Researcher: The target is an anti-sigma factor antagonist from Streptomycetaceae: MSPYLRTRTIDGCVVAELSGEIDIVAAMEITPPLDALTRAPGPGLVVDLEPVDFIDCSGLSVLCRVRSRVRGNGGQVQFVCSRPPTLKVLRATGLLNAFRPVPSVYEALARIGRP

The starting nanobody, numbered sequentially along its chain, is: QVQLQESGGGLVQAGGSLRLSCTTSGFTLSNAMLSWFRQAPGEEREFVGAIFWSGGGTDYADSVKGRFTISRDNAKNTFYLQMNSLKTEDTAVYYCARFGVDSRFDYEQVWGQGTQVTVSS

Modelled complex:
Amino acid sequence: MSPYLRTRTIDGCVVAELSGEIDIVAAMEITPPLDALTRAPGPGLVVDLEPVDFIDCSGLSVLCRVRSRVRGNGGQVQFVCSRPPTLKVLRATGLLNAFRPVPSVYEALARIGRP
Amino acid sequence: QVQLQESGGGLVQAGGSLRLSCTTSGFTLSNAMLSWFRQAPGEEREFVGAIFWSGGGTDYADSVKGRFTISRDNAKNTFYLQMNSLKTEDTAVYYCARFGVDSRFDYEQVWGQGTQVTVSS
């Protein structure tokens, strides 16, 4: 059981909700379940970053891994983030334009298209 | 203080290849994101791709995926951008960057000086 990752299904799409401080400890714990979620093609994945309090390069590595694996399978991934501190990290690292986060899970689900 | 130095830029014909290097010093090896960016005249810097020091994972911008590869040599404190199938649109100054994001949502960005890549038709 991980305090950093909670998954649920909405309208056939998996929503992976990250919480707390996503450092090296969290990254180690959440990588195996996220790898399982991204192993095979699916209708879409939403990565919800709203409950994240802090994220470092270990956490960013996990996000990039998820994005790369989903895209490698031909699937869609959408990121949810509206909190200014987290957006600042994404902007500073150049990932904002790659991730193109939306402010809510609802908007992320609306962007998920058909396979 | 972390210092980055790019090298390997130059003039190359479209369809050709070029390898850029970024040598680091003053660098703590844990928990860093190493990135390549590029900037054409009059445009903003564009993310090209990244490699994470731990684990070696990579990610790339859509515009270069399949053509560019990032790798590293930890023994030489160097990471590389291999650019294949170059197009005139790839003409830009290429920068390497190191991002260390600490535990408080603060971050530290270090940029190299840039190296010019010119792709002629």

Modeller: Every structure and change in binding described here is a computer prediction, with no laboratory measurement behind it.

Researcher: What happens when the binder takes M to F at position 33 and F to L at position 99?

Modeller: That candidate ranks worse, so the starting design remains the incumbent, our best so far. Binder M33 in CDR1 rests against target T93 and L95, and F99 in CDR3 against target A92 and T93. The swaps may spoil the fit to this largely nonpolar patch, but the candidate cannot be placed reliably, and neither swap can be blamed alone.

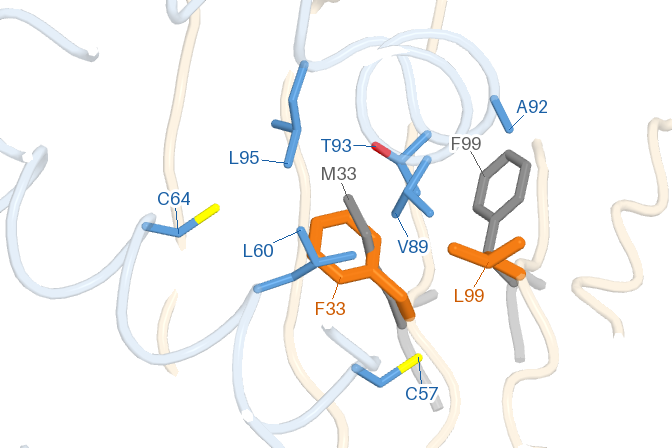
Binder M33 to F and F99 to L, with old side chains gray, new ones orange, and target residues including A92, T93 and L95 blue. Throughout, dashed lines are the polar contacts of just the one model drawn; the discussion ignores those that don't recur across predictions.

Researcher: How about V to Y at position 101 with F to Y at position 105, both in CDR3?

Modeller: The pair is predicted to bind far more tightly and becomes the incumbent. Binder Y101 keeps valine's contacts with target D56 and C57, reaches target F54 and hydrogen bonds to the backbone of I55. Binder Y105 also meets F54, where phenylalanine had no lasting contact, and binder F99 gains target C57. Gathering aromatic rings around F54 plausibly helps, though the credit belongs to the pair.

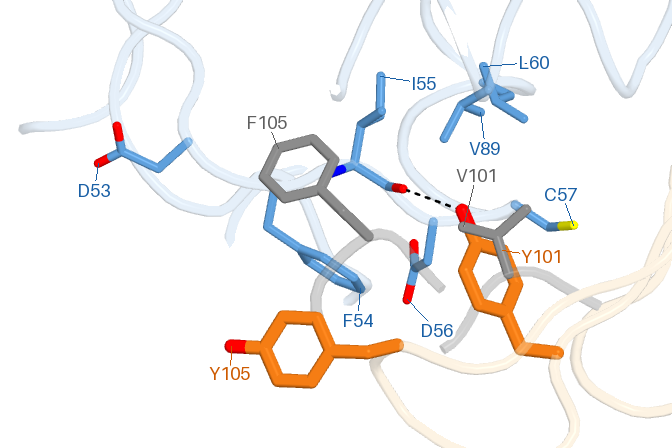
Binder V101 to Y and F105 to Y, with target F54, I55, D56 and C57.

Researcher: And A to L at position 32 with R to H at position 104?

Modeller: This ranks far worse and is dropped. In CDR1, either residue at position 32 only grazes target C57. In CDR3, R104 forms a salt bridge with target E21 and lies against target F54, whereas the shorter, mostly neutral histidine holds neither. Binder Y107 also loses target V89. Losing arginine is a likely cause, but this pair does not isolate it.

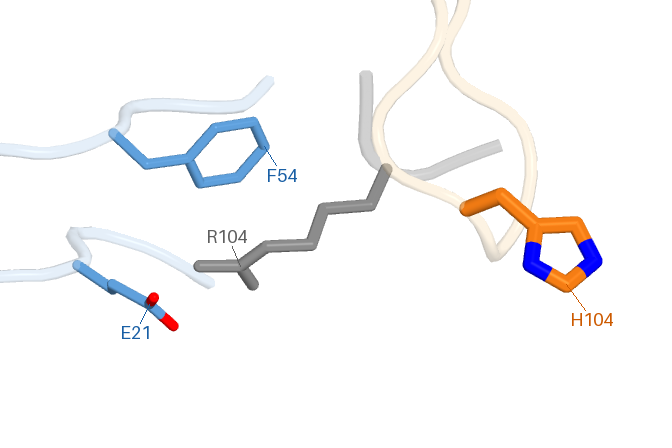
Binder R104 to H, with target E21 and F54.

Researcher: What does Y to K at position 105 do?

Modeller: It is predicted to destabilize the complex, so tyrosine stays. Lysine gives up the contact with target F54 and finds no steady partner, although binder Y107 picks up target K88. A broad ring probably suits F54 better than a flexible, charged chain does.

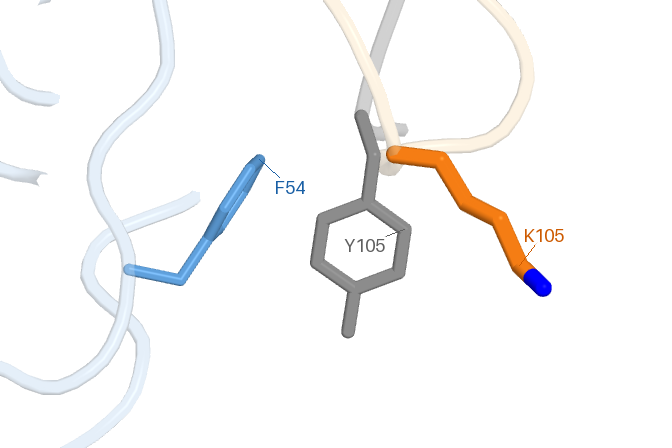
Binder Y105 to K, with target F54.

Researcher: In CDR2, what about G to D at position 55?

Modeller: The candidate ranks better and takes over as the incumbent. Glycine has no regular contact, while aspartate hydrogen bonds to S61 on a target helix. Binder K65 also no longer sits close to the like-charged target R71. Both the new bond and the reduced repulsion could contribute.

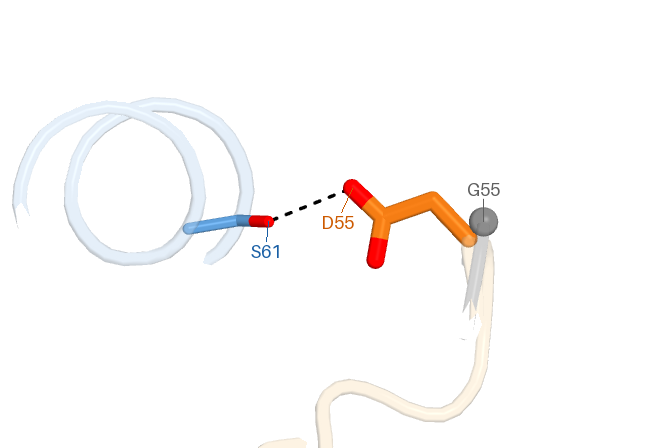
Binder G55 to D, with target S61.

Researcher: How does R to M at position 104 fare?

Modeller: Predicted binding is much weaker, and arginine is kept. Methionine retains neither the salt bridge to target E21 nor the contact with target F54. Since this swap comes alone, it suggests that a long side chain is not enough here and that arginine's charged, flat tip matters.

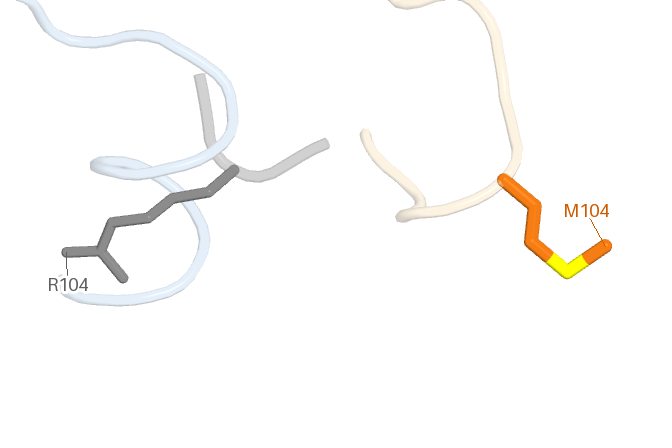
Binder R104 to M, with the old binder overlaid on the new pose and no target residue near enough to draw.

Researcher: Take F to N at position 52 together with R to N at position 104.

Modeller: They rank far below the incumbent. Binder F52 in CDR2 normally covers target L60, S61 and C64, while R104 engages target E21 and F54. Small, polar asparagines would presumably replace neither the ring nor the charge, but there is no dependable pose from which to read their contacts.

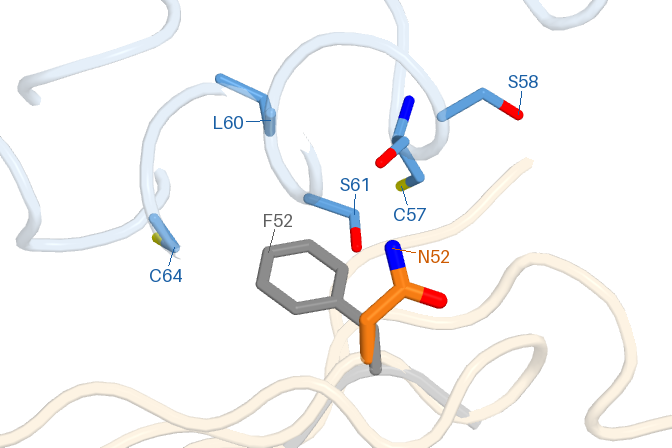
Binder F52 to N, overlaid on the earlier design's pose, with target L60, S61 and C64.

Researcher: What comes of D to Y at position 55?

Modeller: It is predicted to bind more weakly, so D55 carries on. Tyrosine leans on target I24 and S61 but lacks aspartate's hydrogen bond to S61. That polar link seems to be worth more here than the added bulk.

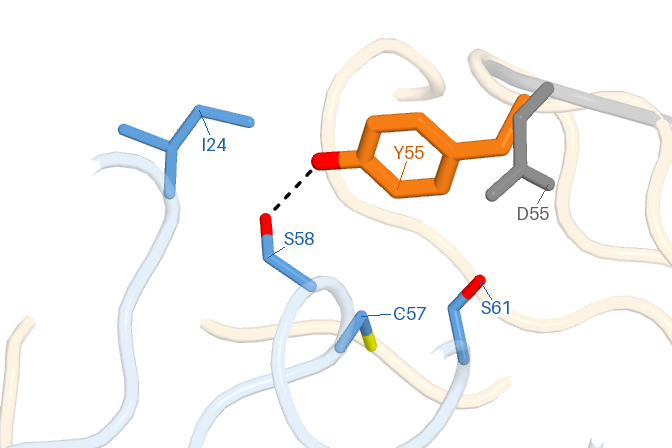
Binder D55 to Y, with target I24 and S61.

Researcher: And F to L at position 99 with Y to F at position 107, both in CDR3?

Modeller: Together they are predicted to destabilize the complex greatly, and neither is kept. Binder L99 holds target C57 and L60 but lets go of A92 and T93. Binder Y107 sits against target V89 and A92, whereas F107 merely brushes target D56 and C57.

The whole binder shifts. Its M33 loses target T93, its Y101 loses target F54, and its D55 trades the bond to target S61 for a salt bridge with R65. Binder K65 again approaches target R71. The original rings may help set the binding orientation, though their roles cannot be separated here.

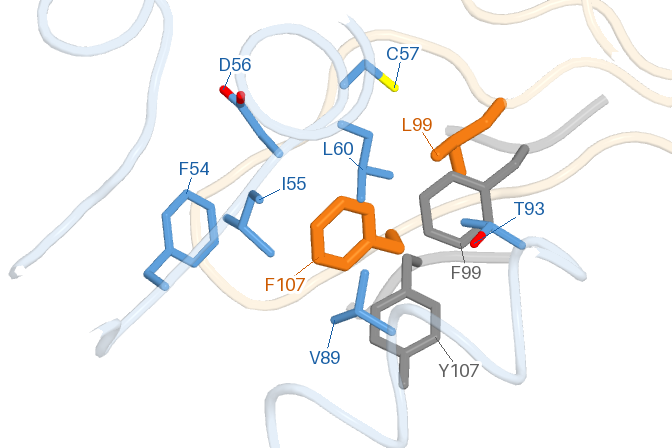
Binder F99 to L and Y107 to F, with target D56, C57, L60, V89 and T93.

Researcher: What about N to M at position 31 in CDR1?

Modeller: That ranks far worse, leaving asparagine in place. In the incumbent, N31 only skims target C57 and S58, and methionine touches those and target D56 just as lightly. These contacts do not explain so large a drop.

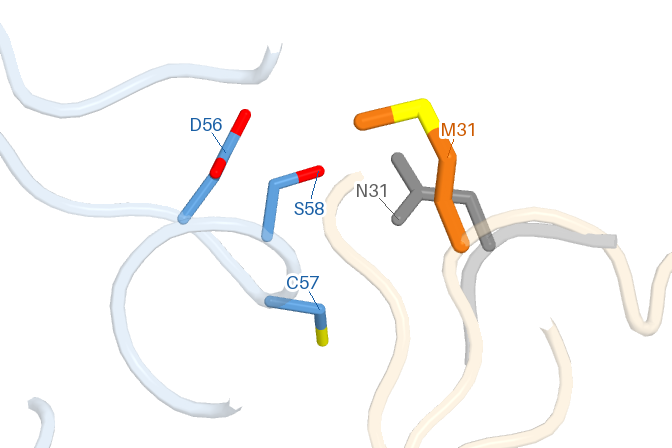
Binder N31 to M, with target D56, C57 and S58.

Researcher: Suppose the swaps are M to H at position 33 and Y to W at position 107.

Modeller: The candidate is expected to bind far more weakly and is set aside. The incumbent's M33 meets target T93 and L95, and its Y107 meets target V89 and A92. Histidine may be too polar for this surface, or tryptophan too bulky, but the modelled arrangement is too uncertain to tell.

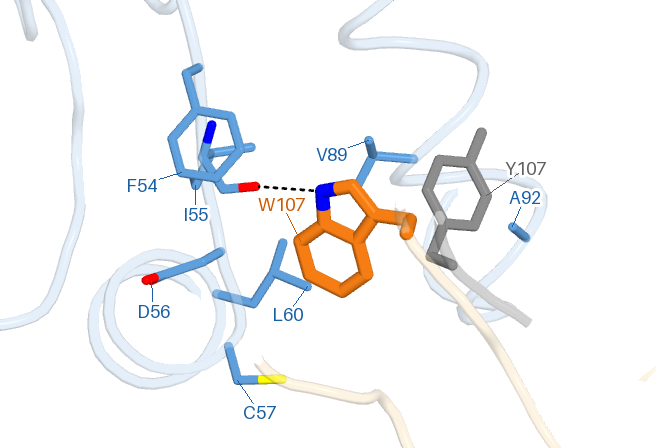
Binder Y107 to W, with target residues including V89 and A92.

Researcher: How does F to L at position 52 compare?

Modeller: It ranks much worse, so F52 stays. With the ring gone from target L60, S61 and C64, no trustworthy placement emerges. Leucine is also hydrophobic, which suggests that this stretch of helix needs phenylalanine's size or flat shape as well.

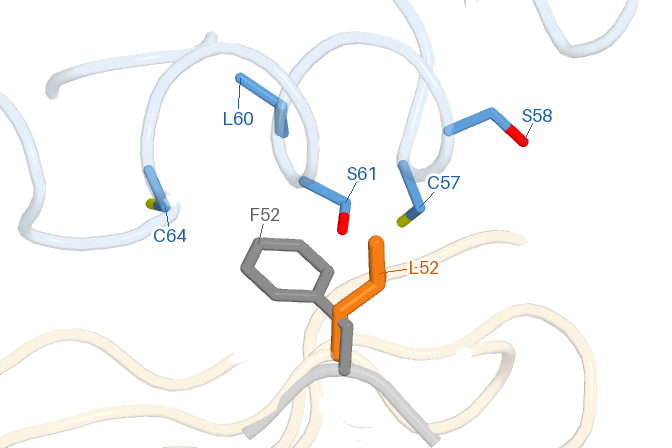
Binder F52 to L, superimposed on the earlier design's pose, with target L60, S61 and C64.

Researcher: What follows from Y to R at position 101?

Modeller: The ranking is about the same, and the incumbent keeps tyrosine. Arginine preserves the contact with target F54 and the hydrogen bond to the I55 backbone, but not the packing against D56 and C57. Binder F99 also loses target A92, and binder Y107 loses target V89. The interactions that both long side chains share may be the ones that count at this position.

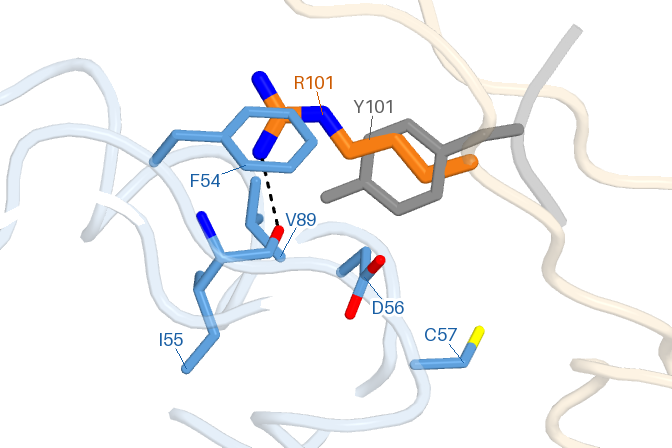
Binder Y101 to R, with target F54, I55, D56 and C57.

Researcher: And F to E at position 52?

Modeller: A large destabilization is predicted, and the swap is rejected. Glutamate's contacts are unknown because the binder has no reliable position. A charge is probably a poor substitute for a ring over target L60, S61 and C64, although the leucine result implies that losing the ring is already costly.

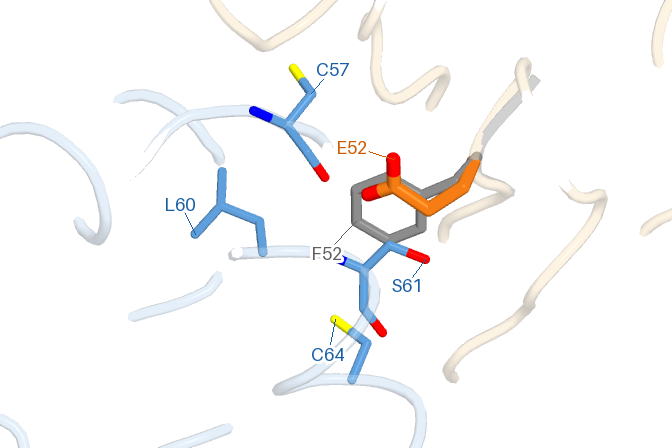
Binder F52 to E, laid over the earlier design's pose, with target L60, S61 and C64.

Researcher: What does G to V at position 57 in CDR2 give?

Modeller: It is predicted to stabilize the complex, making this the new incumbent. Glycine has no persistent contact, while valine nestles against target C64 and R65. It probably extends the packing along the helix that binder F52 and D55 already touch.

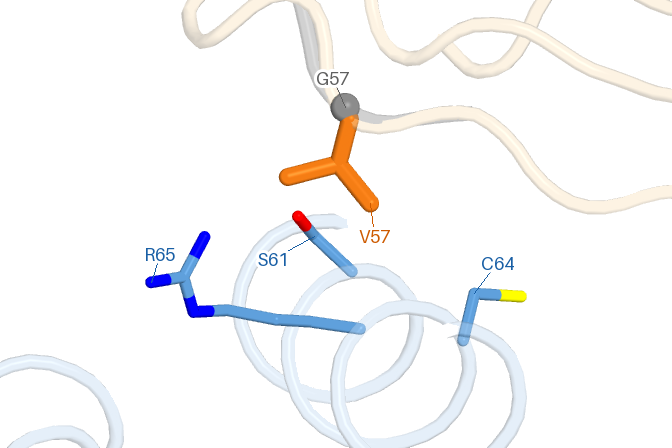
Binder G57 to V, with target S61, C64 and R65.

Researcher: How about D to S at position 55 with F to R at position 99?

Modeller: This pair ranks worse and is not carried forward. Serine still hydrogen bonds to target S61. Binder F99 spans target C57, L60, V89, A92 and T93, but arginine retains only T93. Binder D59 and Y60 lose their links to target R71, and Y101 its bond to target I55. A charge in a nonpolar site looks the likelier problem, though neither swap is tested alone.

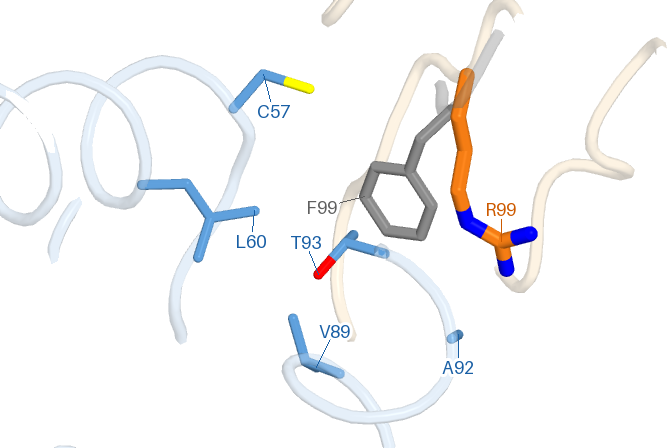
Binder F99 to R, with target C57, L60, V89, A92 and T93.

Researcher: What is the effect of Y to L at position 107?

Modeller: Predicted binding hardly changes, and Y107 remains. Tyrosine rests on target V89 and A92, while leucine makes only glancing contact with A92 and T93. Binder F99 loses target C57, L60 and V89, but binder F37 gains target T93 and binder D62 forms a salt bridge with target R100. The gains may offset the losses.

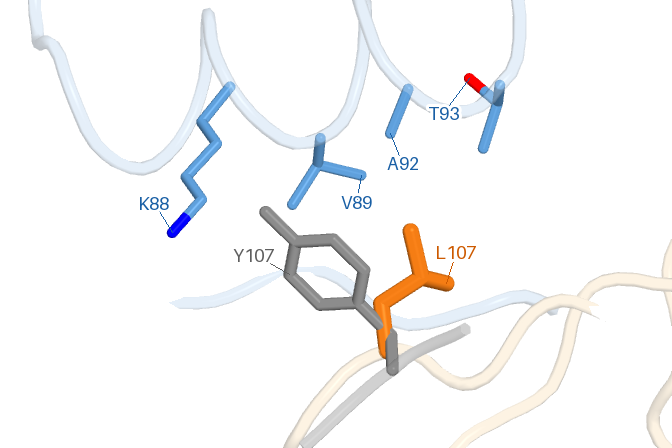
Binder Y107 to L, with target K88, V89, A92 and T93.

Researcher: And D to L at position 102 in CDR3?

Modeller: It ranks roughly level with the incumbent, which stands. Neither side chain engages the target consistently, which may be why the position tolerates such different chemistry. Binder F99 loses target V89 at no evident cost.

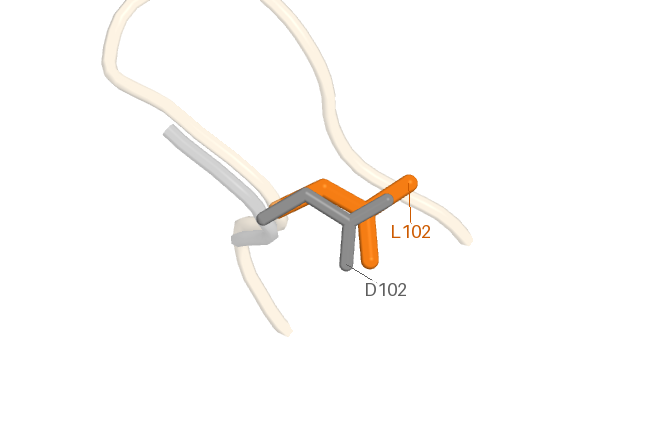
Binder D102 to L, with no target residue close enough to show.

Researcher: Which design is best overall?

Modeller: The one carrying G to D at position 55, G to V at position 57, V to Y at position 101 and F to Y at position 105. It ranks far better than the start, and its interface is predicted with confidence.

Its sequence is: QVQLQESGGGLVQAGGSLRLSCTTSGFTLSNAMLSWFRQAPGEEREFVGAIFWSDGVTDYADSVKGRFTISRDNAKNTFYLQMNSLKTEDTAVYYCARFGYDSRYDYEQVWGQGTQVTVSS

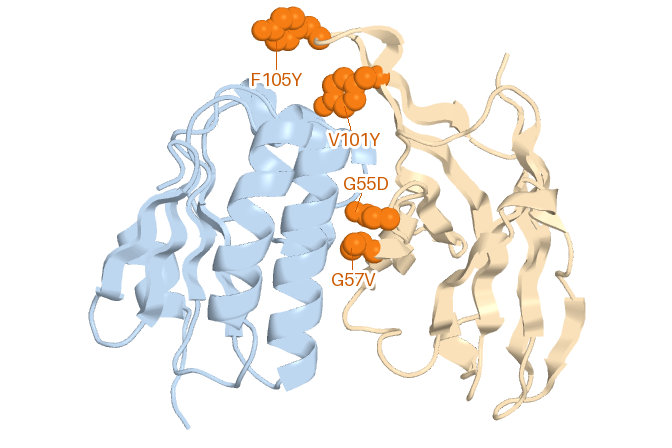
The whole final complex, with the target pale blue, the binder pale orange and side chains that differ from the start as orange spheres.

Researcher: What does this target want from a binder?

Modeller: The predictions favor nonpolar coverage of its helices, with binder F52 over target L60, S61 and C64, and a small hydrophobic V57 beside C64 and R65. Binder F99 and M33 cover the patch around target A92, T93 and L95, though the evidence for them comes from paired swaps. Framework F37 and F47 adjoin them at target G94.

Around target F54, they favor a long, hydrogen-bonding side chain at binder position 101, tyrosine over lysine at 105, and arginine at 104 to pair with target E21. Binder D55 offers a short polar partner for target S61, while framework D59 and D62 complement target R67 and R71.

Binder positions 102 and 107 each tolerate leucine. The changes to avoid, on these predictions, are removing the ring at 52, removing the charge at 104, putting tyrosine at 55 or methionine at 31, and probably making 99 smaller or charged.